# Designing a minibinder against a DUF924 protein

A protein surface that mixes greasy and charged groups sets a binder two tasks: to cover the nonpolar atoms, and to replace the hydrogen bonds that buried polar groups once made with water. The site on this target, a DUF924 domain-containing protein from Hyphomicrobiales, posed that problem, with leucines and aromatic rings lying among aspartates, lysines and histidines in helices and loops.

Target sequence: MMNDRALELLDAWWEIGEEGWYSQSDETDAMLKERFGDMVEAARAGKLDHWQDAPHTTLALLLLLDQLPRNIFRGTPEAFSSDAQAMTVADAARAKNFDKAYHGVARGFFYMPYMHCEDLEAQNTCCDIFRQIGNQNGYYYALVHMDAIRRFGRFPHRNKILGRVTTPEEEVYMKTGGFSA

Starting minibinder, 92 residues: MSKLEEAKRLFKRFFALLKDGGDVGREAKAAIAEFEDLIESAFGPEAAEIFKNHVESYEVLSSHSDGRFEKYMINPEELMELIDEAIRRKER

This is the structural model for those sequences.
């Protein structure tokens, strides 16, 4: 039953495609919430941890912990609330070589938790991974994310969402072409 | 026939069965289980793990959709190169 839901999620996610993944769409957000909101909550509650037994169900679990919350909870702190959990899953997946079953954007989703982590060591790992696998586009975005963390230890564009006071240095960075997701 | 060449031939047979209908069937799965032991014997546990994980995900994803995910899965030649690289790294 639940494994069938992993395949359903993968189908839906790839039907959206790259153009949809990187743009904001209320329609897409509503669809993901309606179809997979229950699975996002199950994943966050640890009820889907057995999906880590195979590469494709691990990929689906990473989407539920890292990607879908950014759609479903857009503009709220909840969008980021399972990032640490996603990082743990990503670490375990790499230790098991599950990412190596894929290439292209599918493989990249195993590494998004590192790119989204407000920790310089995780950011350095992300940069190293995308450079080593030869993914130039991923490497560019990894460097952009790492630059914010290198400067501030956090993503300034998340400050308002997270109720964090923006520093004058972060304000200048954002006003002068700084990274914003 | 070397264990490496035997492994490559069996893996190509697995992919051929998948492409014919997207359903591997019991015979191909039995061959793959025997094949994992052969890969481990010939190439060590890391290579066997990589092969096993790829086959499990590839079988499920290929049979589920219109081949949408196949372009994101490494192909047989790429998988064999990963296995070869794992062997070279172990021998270093």
């Amino acid at each position: 039953m639940m494994n069938d839901r992993a395949l359903e999620l993968l189908d839906a996610w790839w039907e959206i495609g790259e153009e949809g993944w990187y743009s904001q769409s209320d329609e897409t957000d509503a669809m993901l919430k309606e179809r997979f909101g229950d699975m996002v909550e199950a994943a966050r509650a640890g009820k889907l941890d057995h999906w880590q037994d195979a590469p494709h169900t691990t990929l689906a679990l990473l989407l539920l912990l890292d990607q879908l919350p950014r759609n479903i909870f857009r503009g709220t702190p909840e969008a980021f609330s399972s990032d640490a959990q996603a990082m743990t899953v990503a670490d375990a997946a790499r230790a098991k070589n599950f990412d190596k079953a894929y290439h292209g954007v599918a493989r990249g989703f195993f590494y998004m938790p590192y790119m989204h982590c407000e920790d310089l060591e995780a950011q350095n790992t992300c940069c190293d991974i995308f450079r080593q696998i030869g993914n130039q586009n991923g490497y560019y975005y990894a460097l952009v994310h790492m630059d914010a963390i290198r400067r501030f230890g956090r993503f300034p564009h998340r400050n308002k969402i997270l109720g964090r006071v923006t520093t004058p240095e972060e304000e200048v960075y954002m006003k002068t072409g700084g990274f914003s997701a | 026939m070397s264990k490496l060449e035997e492994a490559k031939r069996l893996f190509k047979r697995f992919f051929a069965l998948l492409k014919d209908g997207g359903d591997v069937g019991r015979e191909a799965k039995a061959a793959i289980a025997e094949f994992e032991d052969l890969i481990e014997s010939a190439f060590g546990p890391e290579a066997a793990e990589i092969f096993k994980n790829h086959v499990e995900s590839y079988e499920v994803l290929s049979s589920h959709s219109d081949g949408r995910f196949e372009k994101y899965m490494i192909n047989p030649e790429e998988l064999m190169e990963l296995i070869d690289e794992a062997i070279r790294r172990k021998e270093r």

None of these binders was made or assayed; all structures and effects on binding are predictions.

## 1. S57Y and R68I

The mutant carrying S57Y in helix 3 and R68I in helix 4 was predicted to bind more weakly than the starting design, which remained the running best. Neither could be placed reliably on the target, so contacts offered no explanation.

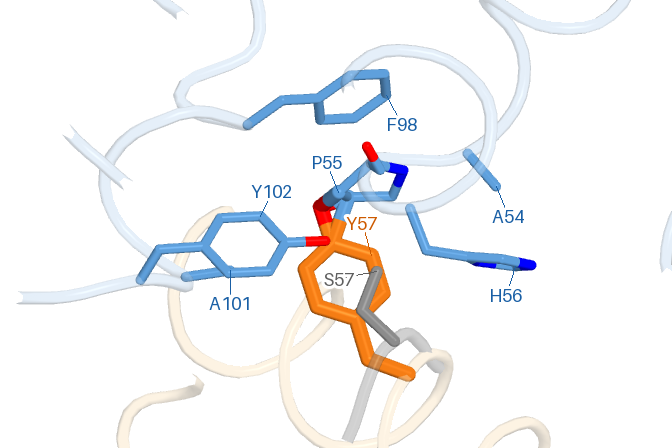
S57Y near target Pro55, His56, Phe98 and Tyr102, with the old side chain gray, the new one orange and target residues blue. The close-ups each come from a single predicted structure, whose polar contacts are dashed; the text follows the consensus of the predictions, so the two can differ.

## 2. R68S

R68S in helix 4 came out ahead in the prediction and became the running best. The binder now had a well-defined pose, although its Ser68 made no lasting target contact. Removing the long, positive side chain may have helped indirectly.

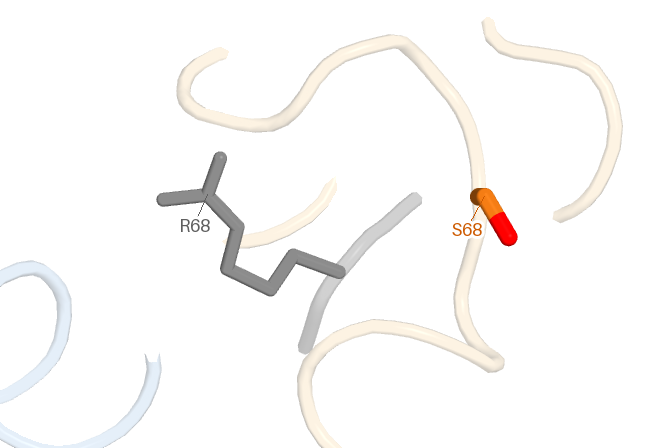
R68S, with the old binder laid onto the new pose and no target residue close enough to draw.

## 3. D66A

The calculation disfavored the loop mutation D66A. Binder Asp66 had no regular partner on the target, yet with alanine there the pose became uncertain, for reasons the contacts did not reveal.

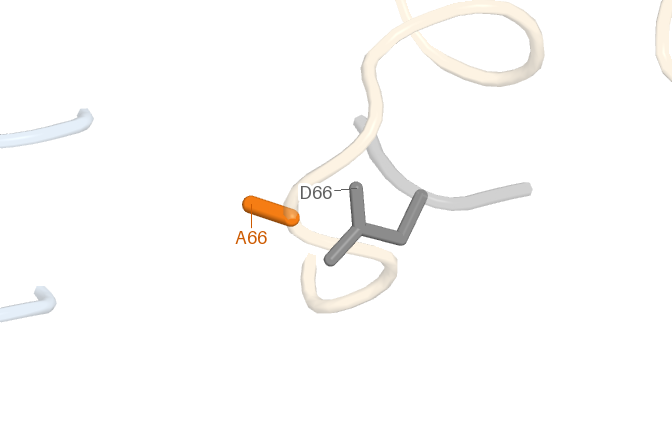
D66A, with the mutant laid onto the earlier pose.

## 4. V60A and E78N

With V60A in helix 3 and E78N in helix 5, the modelled interaction got stronger, and both were carried forward. Binder Val60 had rested against target Leu7 and His56, which the smaller alanine only grazed. Binder Asn78 still lay against target Lys100 but lacked the glutamate's salt bridge. That ion pair appeared dispensable, though neither mutation could be credited alone.

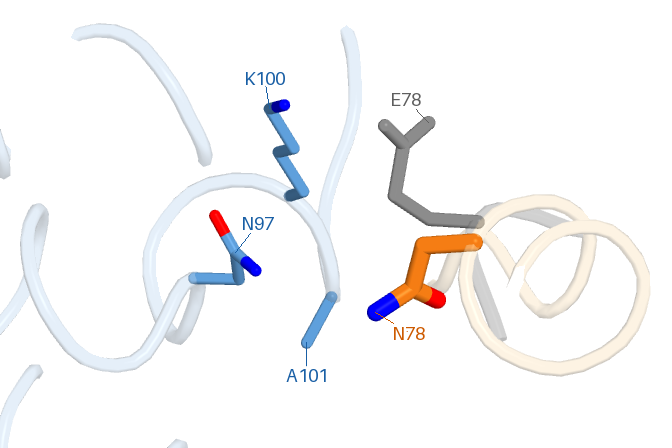
E78N beside target Asn97, Lys100 and Ala101.

## 5. H54I and I74T

Pairing H54I in helix 3 with the loop mutation I74T weakened the modelled interaction. Binder His54 had touched target Pro55, Phe98 and Ala101 and hydrogen-bonded to the backbone of target Asn97. Isoleucine, whose side chain cannot hydrogen-bond, kept only the Ala101 contact. Binder Thr74 bonded to the backbone of target Lys100, Ala101 and Tyr102, a region Ile74 had merely brushed. However, the pose shifted and binder Asn53 and Ser57 lost bonds to the target backbone, which may have outweighed the gains.

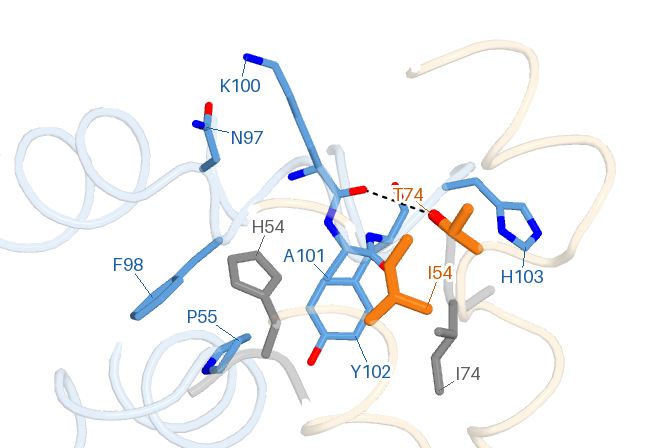
H54I and I74T with target Pro55, Asn97, Phe98 and Lys100 through His103.

## 6. N53R and L61E

The helix 3 mutant with N53R and L61E fell far behind in the prediction. Binder Asn53 had nestled against target Asp53 and Phe98, bonding to the aspartate's backbone; in the shifted pose, the longer arginine met target Leu7 instead. Binder Leu61 had covered target His56, a contact the charged glutamate did not maintain. Binder His54 also lost contacts. Either mutation could have been responsible.

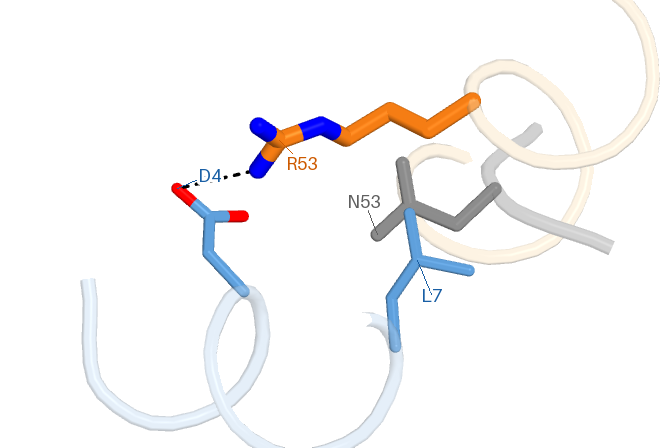
N53R near target Asp4 and Leu7, with the old binder laid onto the new pose.

## 7. Y58V and N78D

Weaker binding was predicted for Y58V in helix 3 combined with N78D in helix 5. The valine lost the tyrosine's light touch on target Ala101. Despite its negative charge, binder Asp78 left target Lys100 and only skimmed target His103. Binder Phe69 gained nonpolar contacts, but these perhaps failed to offset the loss of binder Lys71's salt bridge to target Asp11 and hydrogen bond to target Trp14.

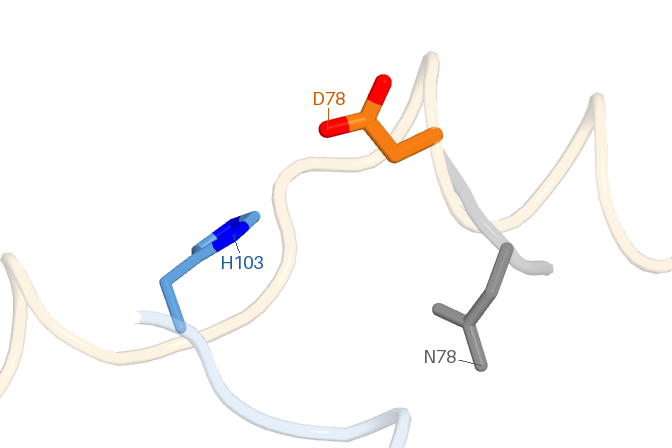
N78D near target His103, with the old binder laid onto the new pose.

## 8. H64A

H64A in helix 3 was disfavored by the calculation. Alanine preserved the histidine's contact with target Leu7 but not its hydrogen bond to target Asp11. Binder Tyr72 lost its bond to that aspartate too, suggesting that the histidine supported a small polar network.

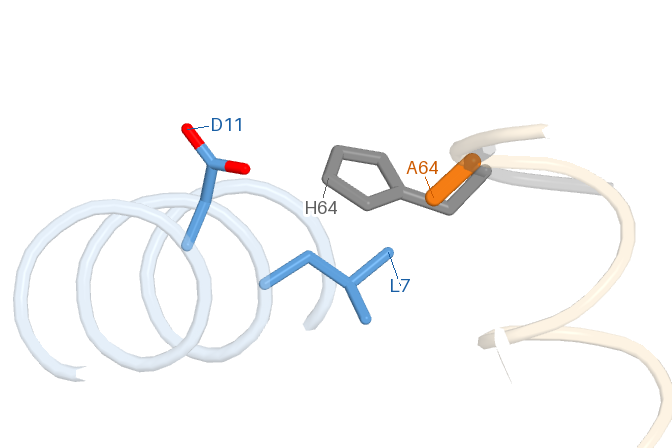
H64A beside target Leu7 and Asp11.

## 9. S57A and N75D

Together, S57A in helix 3 and N75D in a loop came out behind in the prediction. Binder Ser57 had sat against target Pro55 and hydrogen-bonded to both the backbone and side chain of target His56; alanine, lacking a hydroxyl, only brushed target Tyr102. Binder Asn75 had engaged target Lys100 through His103, whereas aspartate, lacking the amide's donor group, held no contact. The pose shifted, and the two effects could not be separated.

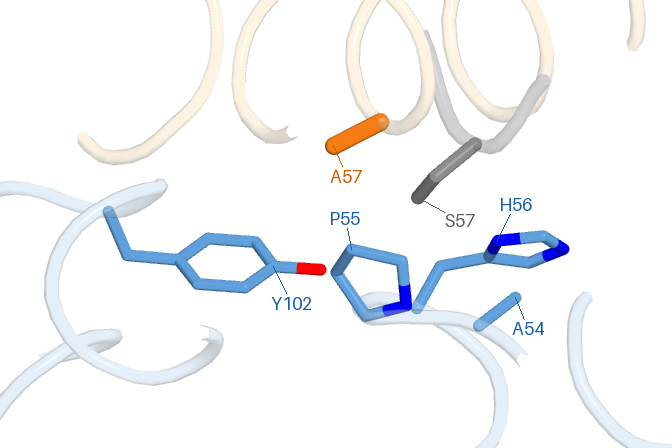
S57A with target Ala54, Pro55, His56 and Tyr102.

## 10. H64V

The helix 3 mutant H64V was predicted to bind far more weakly than the running best. As with alanine, contact with target Leu7 survived while the bonds from binder residues 64 and 72 to target Asp11 disappeared. The contacts did not explain the larger penalty, though β-branched valine generally suits a helix less well than alanine.

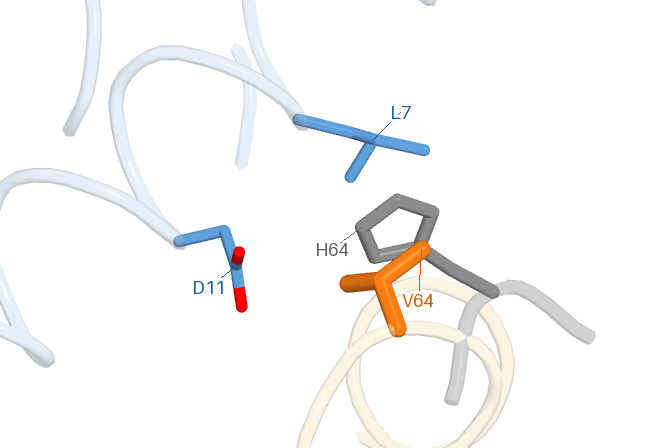
H64V beside target Leu7 and Asp11.

## 11. M73L

The modelled interaction got much weaker with the loop mutation M73L. Binder Met73 had stretched along target His103, Gly104, Val105 and Ala106, sharing a backbone-to-backbone hydrogen bond with His103. Leucine touched only target Tyr102, the pose shifted, and binder Asn53 and His54 lost their bonds to the target backbone. Similar size and greasiness were apparently not enough.

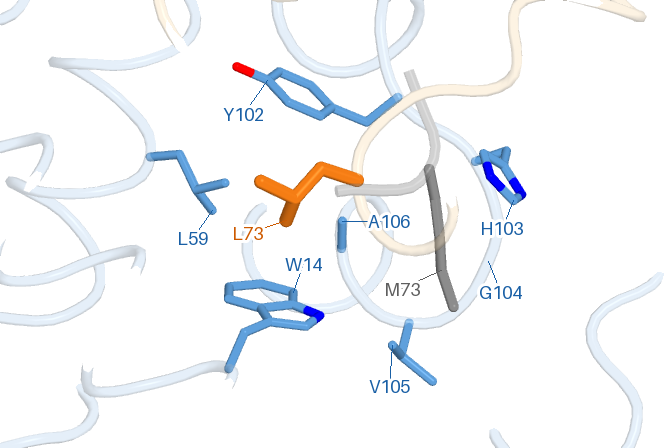
M73L with target Trp14, Leu59 and Tyr102 through Ala106.

## 12. M73V

M73V was strongly disfavored by the calculation. Valine retained the backbone bond and contact with target His103 but did not reach target Gly104 through Ala106. This suggested that methionine's reach mattered even with the hydrogen bond intact.

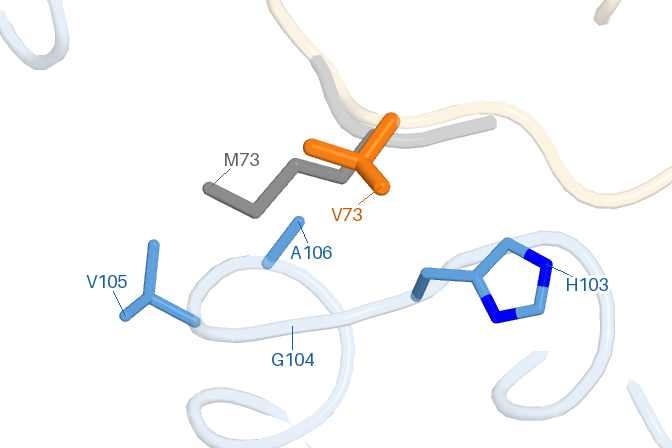
M73V beside target His103 through Ala106.

## 13. D66A

D66A, now made in a binder carrying V60A and E78N, was predicted to bind more tightly and joined the running best. Neither residue at this loop position held the target. Elsewhere, binder Tyr72 gained a bond to the backbone of target Asp11 and binder Ile74 settled against target Tyr102, while binder Ser57 lost its packing against target His56. The loop may have adjusted subtly. The contrast with mutant 3 showed that a mutation's predicted effect can depend on the surrounding sequence.

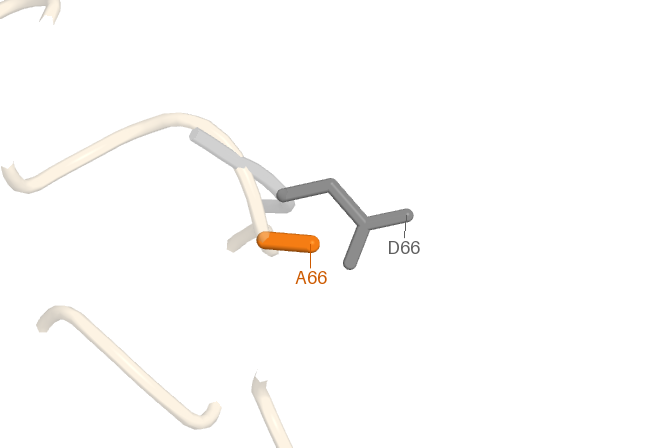
D66A, with no target residue close enough to draw.

## 14. D84E

The calculation favored D84E in helix 5, and it was kept. Neither side chain made a persistent target contact, so the interface gave no explanation. Glutamate carries the same charge but is a better helix former, and may have steadied the binder.

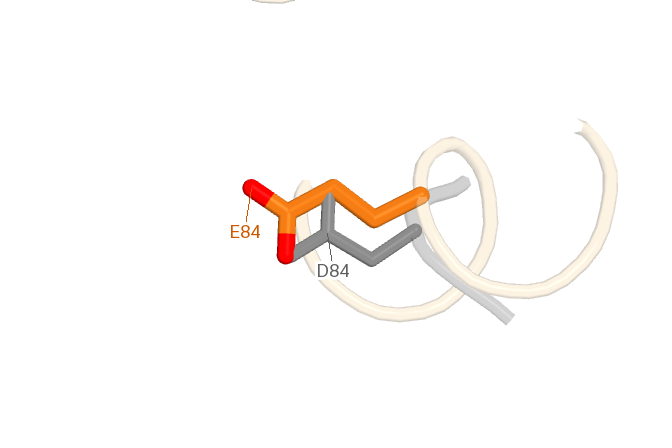
D84E, with no target residue close enough to draw.

## 15. M73I

M73I came out far behind in the prediction. The binder took a different pose, in which isoleucine met target Trp14, Tyr102 and Ala106, replacing methionine's backbone bond and contacts along target His103 through Val105. Leucine, valine and isoleucine all branch, so this surface seemed to prefer a long, flexible, unbranched chain.

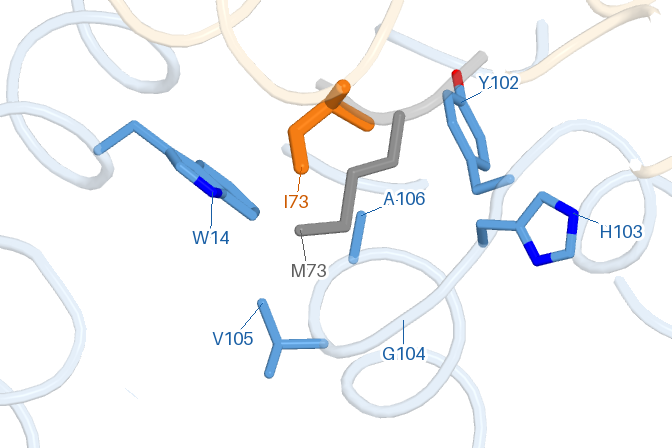
M73I with target Trp14 and Tyr102 through Ala106.

## 16. L4K and R89L

Much weaker binding was predicted for L4K in helix 1 together with R89L in helix 5. Neither position had been in steady contact with the target. In the mutant's different pose, binder Leu89 lay against target Ile133, outside the earlier site, while binder Lys4 remained unengaged. A new greasy patch or a disturbed fold might have redirected the binder.

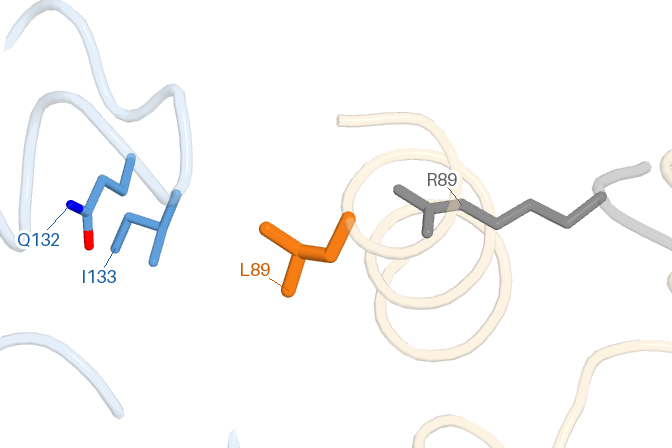
R89L near target Gln132 and Ile133, with the old binder laid onto the new pose.

## 17. E56Q

E56Q in helix 3 left the prediction essentially unchanged and was not adopted. Neither glutamate nor glutamine engaged the target, so this charge seemed to matter little. Binder Leu61 lost its contact with target His56 at no clear cost.

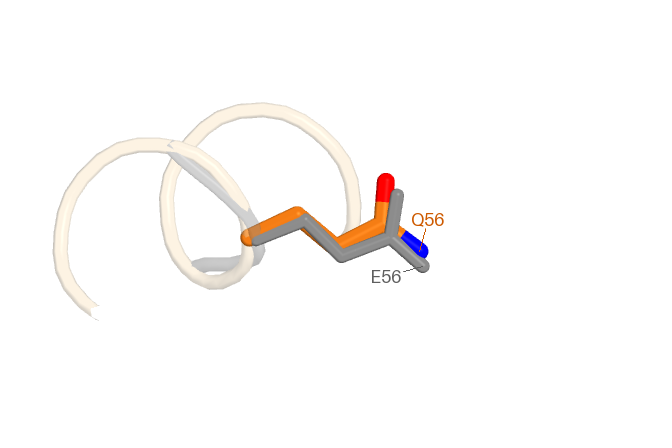
E56Q, with no target residue close enough to draw.

## What this target wanted from a binder

The overall best was mutant 14, carrying V60A, D66A, R68S, E78N and D84E. It had a confidently modelled interface and was predicted to bind far more tightly than the start.

Final sequence: MSKLEEAKRLFKRFFALLKDGGDVGREAKAAIAEFEDLIESAFGPEAAEIFKNHVESYEALSSHSAGSFEKYMINPENLMELIEEAIRRKER

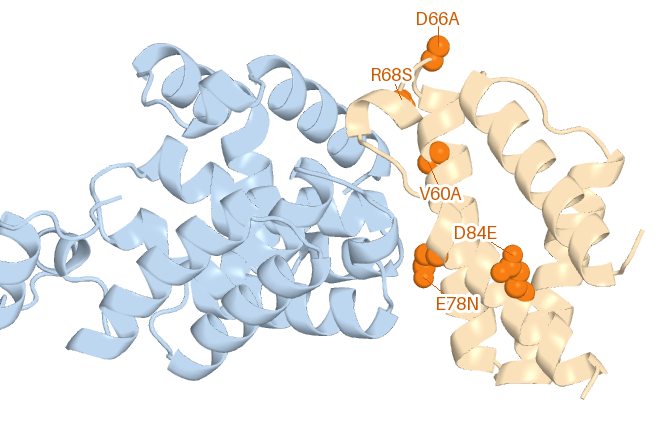
The final complex, with the target pale blue, the binder pale orange and side chains that differ from the start as orange spheres.

The predictions favored hydrogen-bonding side chains along binder helix 3. Asn53, His54 and Ser57 there bonded to the backbone of target Asp53, Asn97 and His56, respectively, although each was only ever mutated alongside another position. The evidence was more direct for binder His64, which joined binder Lys71 and Tyr72 around target Asp11. The latter two, never mutated, also lay against target Trp14.

In the following binder loop, the calculation favored unbranched Met73 along target His103 through Val105, accompanied by nonpolar Ile74 against target Tyr102 and the neutral amide of Asn75 bonding to the target backbone.

The changes to avoid, by these predictions, were branched side chains at binder position 73, small nonpolar ones at 64 and, less certainly, new charges at 53, 61 or 75 and aspartate at 78. The predicted gains came mostly from positions with little or no target contact, and left the main contact residues in place.